Point mutations in a minibinder against Gimesia acyl carrier protein

The target is acyl carrier protein from Gimesia: MGIDLLDLVFRVEKRFEIKIPRDKVHELLNNGNTFDPPPNRWIDFRVSDFLELIEVLMAEQKPESKLNIFEGVKQDIMDCLLVEEEEVTLNAWMARDLGME

The starting binder is: MRRRRERERDRDRDWLRELLKRLRKVFREARKKGGFTPEEMRERFREVFNRFRPSSERQRYIREKLLRMIEYLDDAEEFIDDLEEFLLA

Folding the sequences together gives this model.
């Protein structure tokens, strides 16, 4: 898996002051698609899949937070992947639609 | 064309492995000295990145991202482990 996902994880951890367990990141990579194409074990996931993970973690780690989670995650995706706001929709695929490497 | 892409991937992986080896060396030296401050650790990692020359666009892109990411580095060992896990696994 590539540098962009790690960059995004770091940006989100910083913005929301949370810790994203790396095993949860790996779960996204394995559960976001019913295909496991050889030789690439890289499984794409949607913005909504990532957002759900962050929402769970925020409820656990920062229940008092007033930050808009989707708006913050959207900004981090835009900054990390250099995409426009209108491209970052809940149904967008991180790699195939947004160019995450 | 495909053989050229495979050789570039092999070079990029070798470059990353050597980069990680150097970062782990910095981390080990810090532990022997009783630890570095976060700024000392960032400066040493920055020196590694700046001296470790990229030879491909992929390597340059990765180095540029790493240079930004270390400015907010909290845990150097985790950072090194993440790099190995996300880039080499």
């Amino acid at each position: 898996m590539g540098i962009d996902l790690l960059d995004l994880v770091f940006r989100v951890e910083k913005r929301f002051e949370i810790k994203i367990p790396r095993d949860k990141v790996h779960e996204l990579l394995n559960n976001g698609n019913t295909f496991d194409p050889p030789p690439n074990r890289w499984i794409d996931f949607r913005v909504s899949d990532f957002l759900e993970l962050i929402e769970v973690l925020m409820a656990e780690q920062k229940p008092e937070s007033k930050l808009n989670i989707f708006e913050g995650v959207k900004q981090d995706i835009m900054d990390c992947l250099l995409v426009e706001e209108e491209e970052v929709t809940l149904n967008a695929w991180m790699a195939r639609d947004l160019g995450m490497e | 064309m495909r053989r050229r892409r495979e050789r570039e991937r092999d070079r990029d992986r070798d470059w990353l492995r050597e980069l990680l080896k150097r970062l782990r060396k910095v981390f080990r030296e810090a532990r022997k000295k009783g630890g570095f401050t976060p700024e000392e650790m960032r400066e040493r990692f920055r020196e590694v990145f700046n001296r470790f020359r990229p030879s491909s666009e992929r390597q340059r892109y990765i180095r540029e991202k790493l240079l930004r990411m270390i400015e907010y580095l909290d845990d150097a060992e985790e950072f090194i482990d993440d790099l190995e896990e996300f880039l080499l696994a």

Every structure and every effect on binding described here comes from computation, not experiment.

Design 1. The alanine 89 to valine mutant should bind the target about as well as its parent, the starting binder. This last residue of the binder makes no lasting contact with the target in either form, so the extra hydrophobic bulk presumably has nothing to bury itself against. The mutation is not kept.

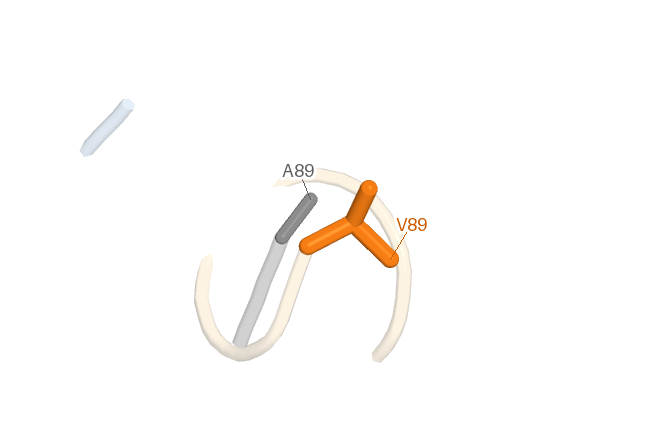
Alanine 89 to valine, with the old side chain gray and the new one orange; target residues, blue in these close-ups, are too distant to appear here. These views use one predicted model apiece and draw its polar contacts as dashes; the text goes by what most predictions agree on, which may be fewer bonds.

Design 2. With glutamate 85 to lysine in place, predicted binding stays level. Glu85, on binder helix 4, lies against the target's His26 and hydrogen bonds to it, whereas lysine only grazes that ring. Since both the lost bond and the reversed charge are tolerated, this contact probably contributes little. The parent stays.

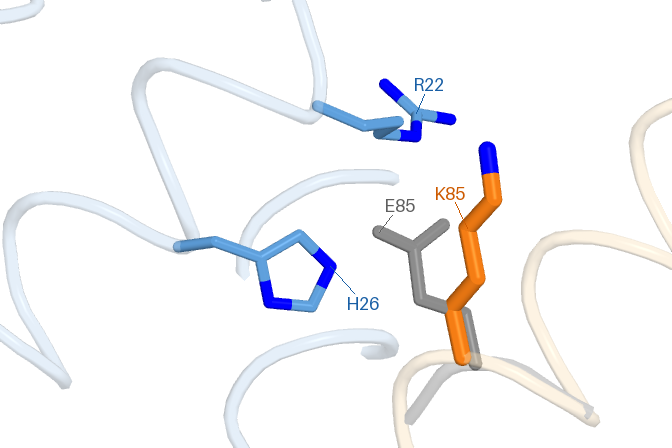
Glutamate 85 to lysine, beside target Arg22 and His26.

Design 3. Lysine 65 to asparagine and aspartate 82 to asparagine, applied together, are predicted to yield a far looser binder. In the parent, Lys65 on helix 3 forms salt bridges with target Asp4 and Asp7, rests against Ile3 and hydrogen bonds to the backbone of Cys80. Binder Asp82 on helix 4 pairs with target Arg22. The mutant cannot be placed reliably on the target, plausibly because neutral amides cannot replace those charge pairs, though the two losses cannot be separated. Both mutations are dropped.

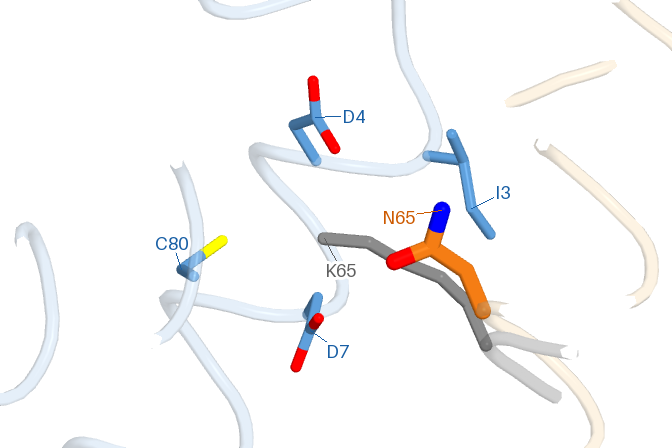
Lysine 65 to asparagine, with target Ile3, Asp4, Asp7 and Cys80.

Design 4. Incorporating lysine 65 to methionine and glutamate 85 to asparagine is expected to reduce affinity sharply. Again no dependable binding geometry emerges. Methionine keeps much of lysine's length but has no charged tip to offer target Asp4 and Asp7. Binder position 85 tolerates a change in design 2, so losing Lys65 is the likelier cause. The parent is unchanged.

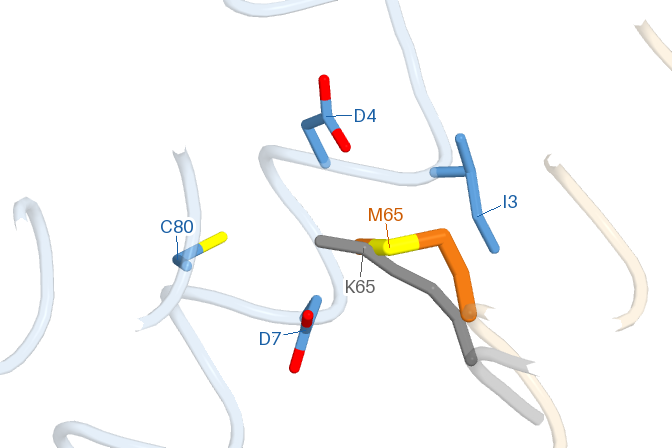
Lysine 65 to methionine, with target Ile3, Asp4, Asp7 and Cys80.

Design 5. What leucine 87 to valine and alanine 89 to leucine do, basically, is leave predicted binding as it was. The shorter Val87 on helix 4 still reaches target Ile3 but no longer Gly2, and binder residue 89 remains unengaged. Nearby, binder Phe86 trades its contacts with target Leu5 and Leu6 for one with His26. This end of the helix seems to allow some repacking, but neither mutation is carried forward.

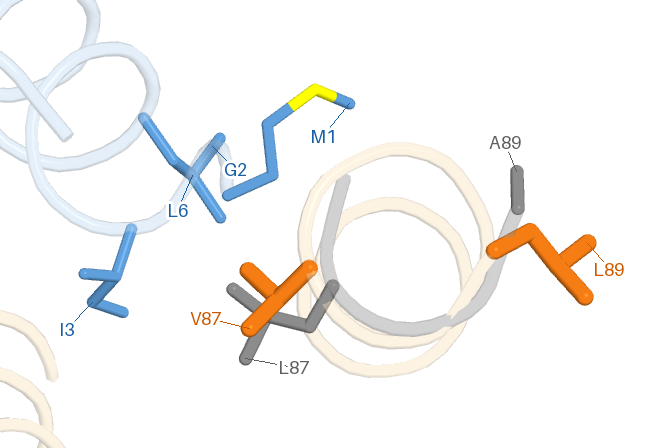
Leucine 87 to valine and alanine 89 to leucine, near target Met1, Gly2, Ile3 and Leu6.

Design 6. In the tyrosine 72 to phenylalanine variant, the modelled interaction with the target is preserved. Either ring, projecting from a binder loop, leans on target Lys14, which suggests that the hydroxyl is dispensable. The parent keeps its tyrosine.

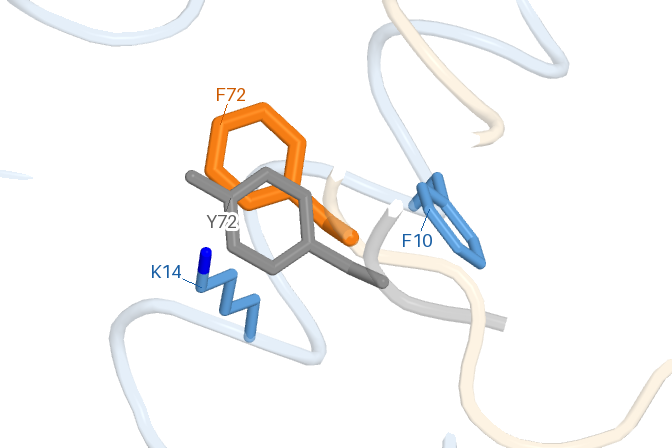
Tyrosine 72 to phenylalanine, with target Phe10 and Lys14.

Design 7. The double mutant with leucine 83 to tryptophan and phenylalanine 86 to tryptophan should bind less avidly than the parent. On helix 4, Trp83 presses against target Leu6, which the leucine hardly reaches, and Trp86 gains target Val9 while giving up Met1. Elsewhere, binder Leu73 picks up target Phe10, but binder Glu78 loses its salt bridge to target Lys19, and binder Asp82 and Leu87 lose target Leu6 and Gly2, respectively. Two bulky rings may add local contact at the expense of how the whole helix sits. Both are dropped.

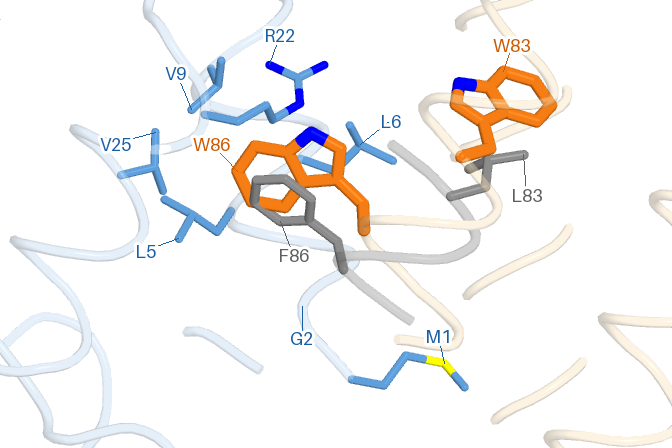
Leucine 83 to tryptophan and phenylalanine 86 to tryptophan, among target Met1, Leu5, Leu6, Val9, Arg22 and Val25.

Design 8. With arginine 58 to histidine in place, computed binding holds steady. The salt bridge from this helix 3 position to target Glu101 becomes a hydrogen bond. A polar partner appears to serve that loop residue about as well as a charged one, and the parent stays.

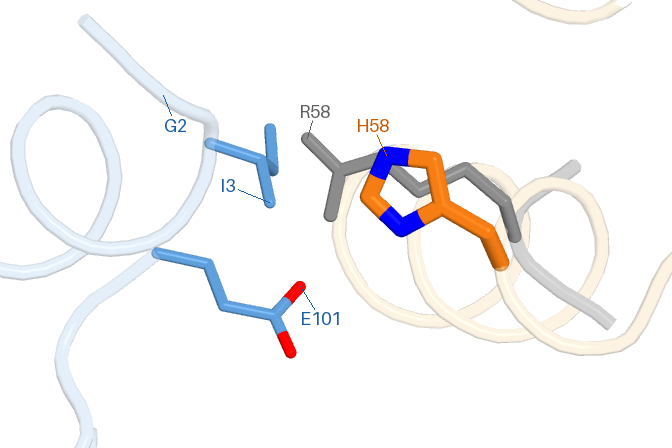
Arginine 58 to histidine, with target Gly2, Ile3 and Glu101.

Design 9. Tyrosine 61 to lysine and methionine 69 to leucine, both on helix 3, yield a binder predicted to match the parent. Binder Tyr61 lies against target Ile3 and hydrogen bonds to Asp4, while lysine instead forms salt bridges to Asp4 and Glu101. Leu69 retains methionine's contacts with target Leu6, Asp7 and Phe10 but loses Ile3, and binder Arg68 gains a salt bridge to target Asp7. The new charge pairs may only offset the lost packing. Neither mutation is kept.

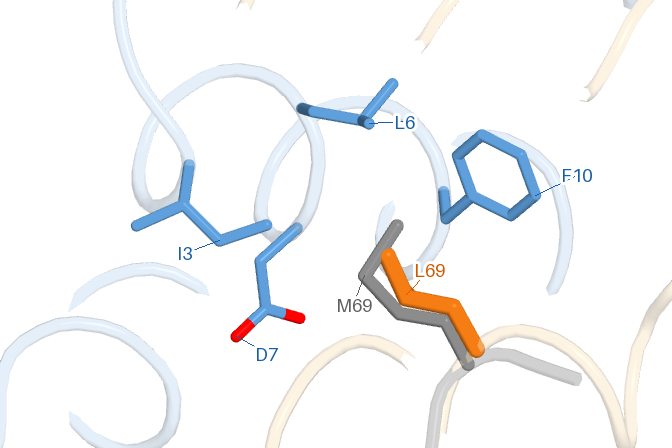
Methionine 69 to leucine, with target Ile3, Leu6, Asp7 and Phe10.

Design 10. Incorporating arginine 58 to isoleucine and tyrosine 72 to aspartate should greatly reduce predicted affinity. The mutant's placement is too uncertain to read contacts from. Isoleucine cannot make the polar bond to target Glu101 that arginine and histidine both supply, and aspartate removes the ring that rests on target Lys14. Either loss could be responsible, and both mutations are discarded.

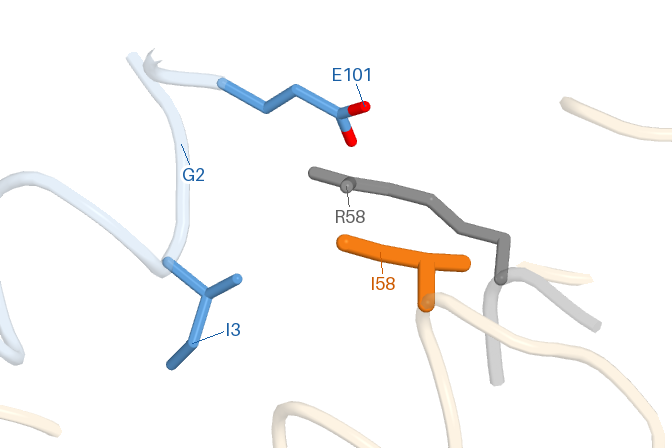
Arginine 58 to isoleucine, laid onto the parent's pose, with target Gly2, Ile3 and Glu101.

Design 11. What methionine 69 to histidine does is boost predicted binding. Methionine touches target Ile3, Leu6, Asp7 and Phe10, while histidine stays against Phe10 and hydrogen bonds to Asp7. Binder Arg68 also comes to lie along target Arg11. A polar ring plausibly suits a spot where a carboxylate adjoins an aromatic side chain, since it can satisfy both, which neither methionine nor leucine can. This design becomes the parent.

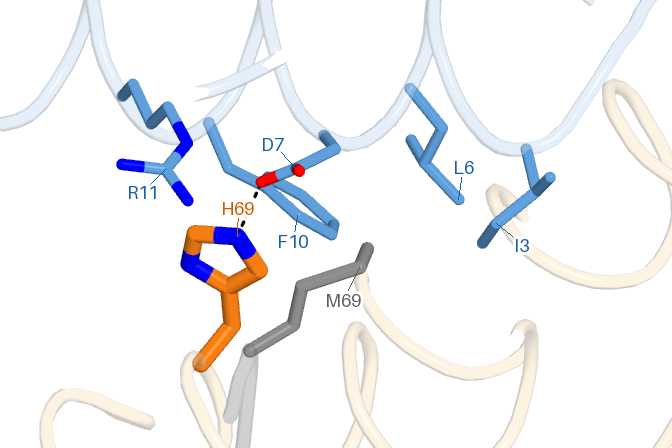
Methionine 69 to histidine, with target Ile3, Leu6, Asp7, Phe10 and Arg11.

Design 12. In the variant with glutamate 78 to lysine and phenylalanine 79 to valine, the modelled interaction is much weakened. On helix 4, the salt bridge to target Lys19 gives way to two positive charges close together. Val79 still meets target Phe10, though with a smaller side chain. Among other shifts, binder Leu66 leaves target Ile3, and binder Phe86 loses a backbone hydrogen bond to target Gly2. Repulsion and poorer cover for Phe10 could both contribute, and neither mutation is kept.

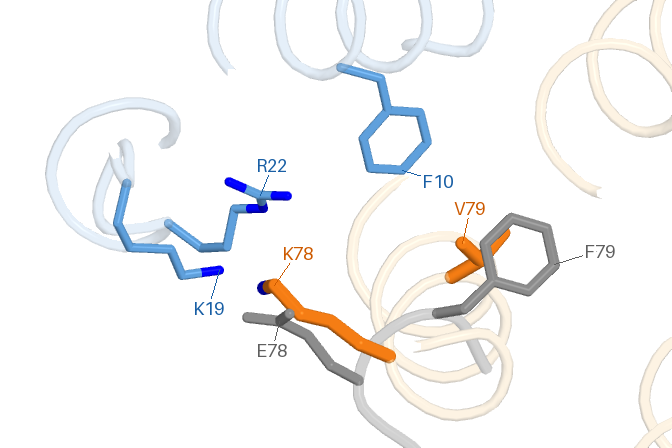
Glutamate 78 to lysine and phenylalanine 79 to valine, with target Phe10, Lys19 and Arg22.

Design 13. The tyrosine 61 to lysine mutant is expected to bind much as the His69 parent does. As in design 9, lysine bridges to target Asp4 and Glu101, and here it also keeps the contact with Ile3. Extra salt bridges need not pay, perhaps because charged groups must shed water to form them. Tyr61 stays.

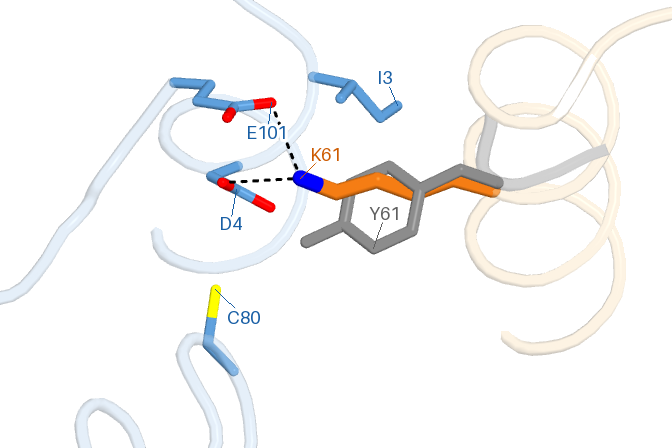
Tyrosine 61 to lysine, with target Ile3, Asp4, Cys80 and Glu101.

Design 14. With lysine 65 to leucine and glutamate 78 to aspartate in place, predicted binding falls steeply. No trustworthy arrangement of the complex is found. Leucine cannot pair with target Asp4 and Asp7, and aspartate keeps its charge but has less reach toward target Lys19. Every design lacking binder Lys65 fares this way, which points to that lysine, although it is never mutated alone. The parent stands.

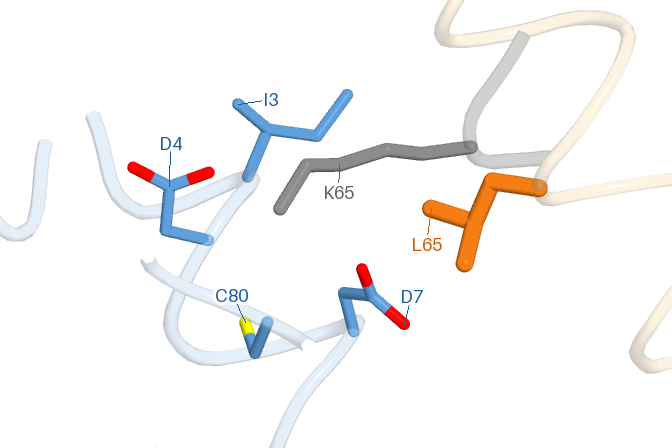
Lysine 65 to leucine, with target Ile3, Asp4, Asp7 and Cys80.

Design 15. Histidine 69 to tyrosine and phenylalanine 86 to serine, applied to the parent, yield a far looser binder in the prediction. Tyr69 keeps the hydrogen bond to target Asp7 and the contact with Phe10. Ser86, however, only brushes target Met1, where phenylalanine nestles among Met1, Leu5, Leu6, Arg22 and Val25. The binder shifts, making new helix 4 contacts with target Leu6 and Phe10 while its Leu66 and Leu87 both leave target Ile3. Vacating the largely hydrophobic site around position 86 is the likelier cause. Both mutations are dropped.

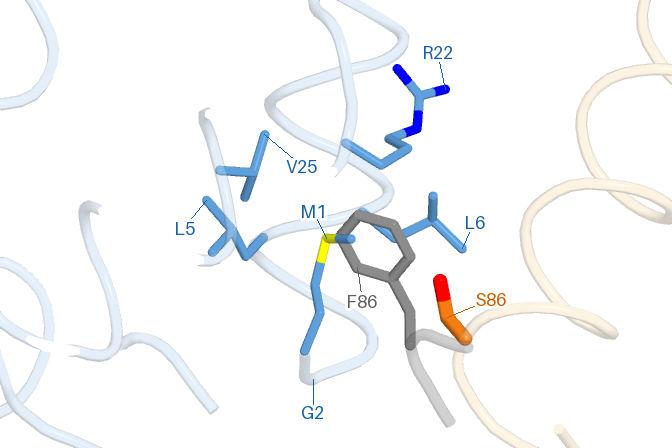
Phenylalanine 86 to serine, with target Met1, Gly2, Leu5, Leu6, Arg22 and Val25.

Design 16. Incorporating phenylalanine 27 to valine and arginine 68 to tyrosine is predicted to boost affinity. Binder residue 27, on helix 1, has no persistent target contact either way. On helix 3, Arg68 holds a positive charge next to target Arg11, while tyrosine keeps that contact without the charge. Binder His69 also settles against target Asp7. Relief of repulsion is a reasonable explanation, though an indirect effect of Val27 cannot be excluded. Both mutations are kept.

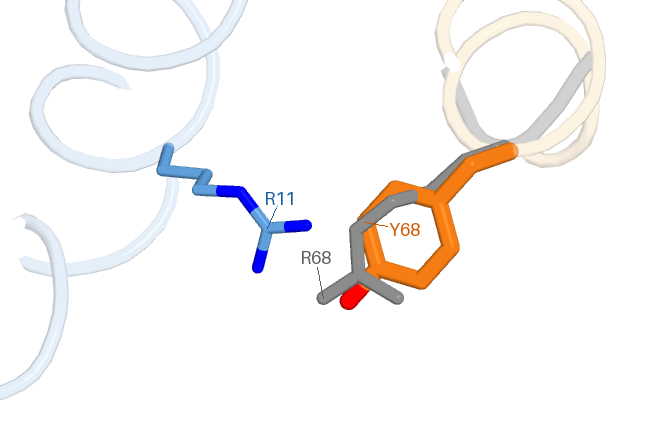
Arginine 68 to tyrosine, beside target Arg11.

The best design overall is design 16, which carries Val27, Tyr68 and His69 and is predicted to bind far better than the starting binder: MRRRRERERDRDRDWLRELLKRLRKVVREARKKGGFTPEEMRERFREVFNRFRPSSERQRYIREKLLYHIEYLDDAEEFIDDLEEFLLA

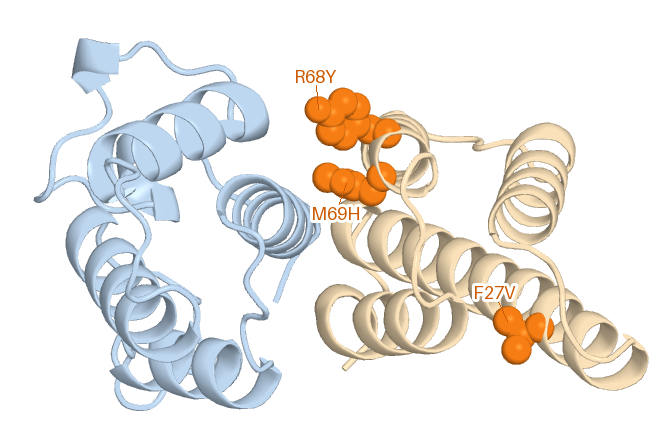
The final complex, with the target pale blue, the binder pale orange and the side chains that differ from the start as orange spheres.

For this target, the predictions favor two binder helices that cover its hydrophobic Ile3, Leu6 and Phe10 while matching the surrounding charges. On helix 3, that means lysine at 65 for target Asp4 and Asp7, histidine at 69 between target Asp7 and Phe10, and probably an uncharged aromatic at 68 against target Arg11, with binder Ile62 and Leu66 covering target Ile3. On helix 4, they favor phenylalanines at 79 and 86, plus Glu78 and Asp82 facing target Lys19 and Arg22. Apart from His69, the support for these preferences comes from paired mutations or from contacts alone.

Binder positions 58, 61, 72, 85, 87 and 89 allow some change, though the tolerated substitutions keep a polar group at 58 and a ring at 72. The predictions argue against removing the charge at 65, placing positive side chains beside target Arg11 or Lys19, shrinking Phe86 to a small polar residue, or putting tryptophans at both 83 and 86.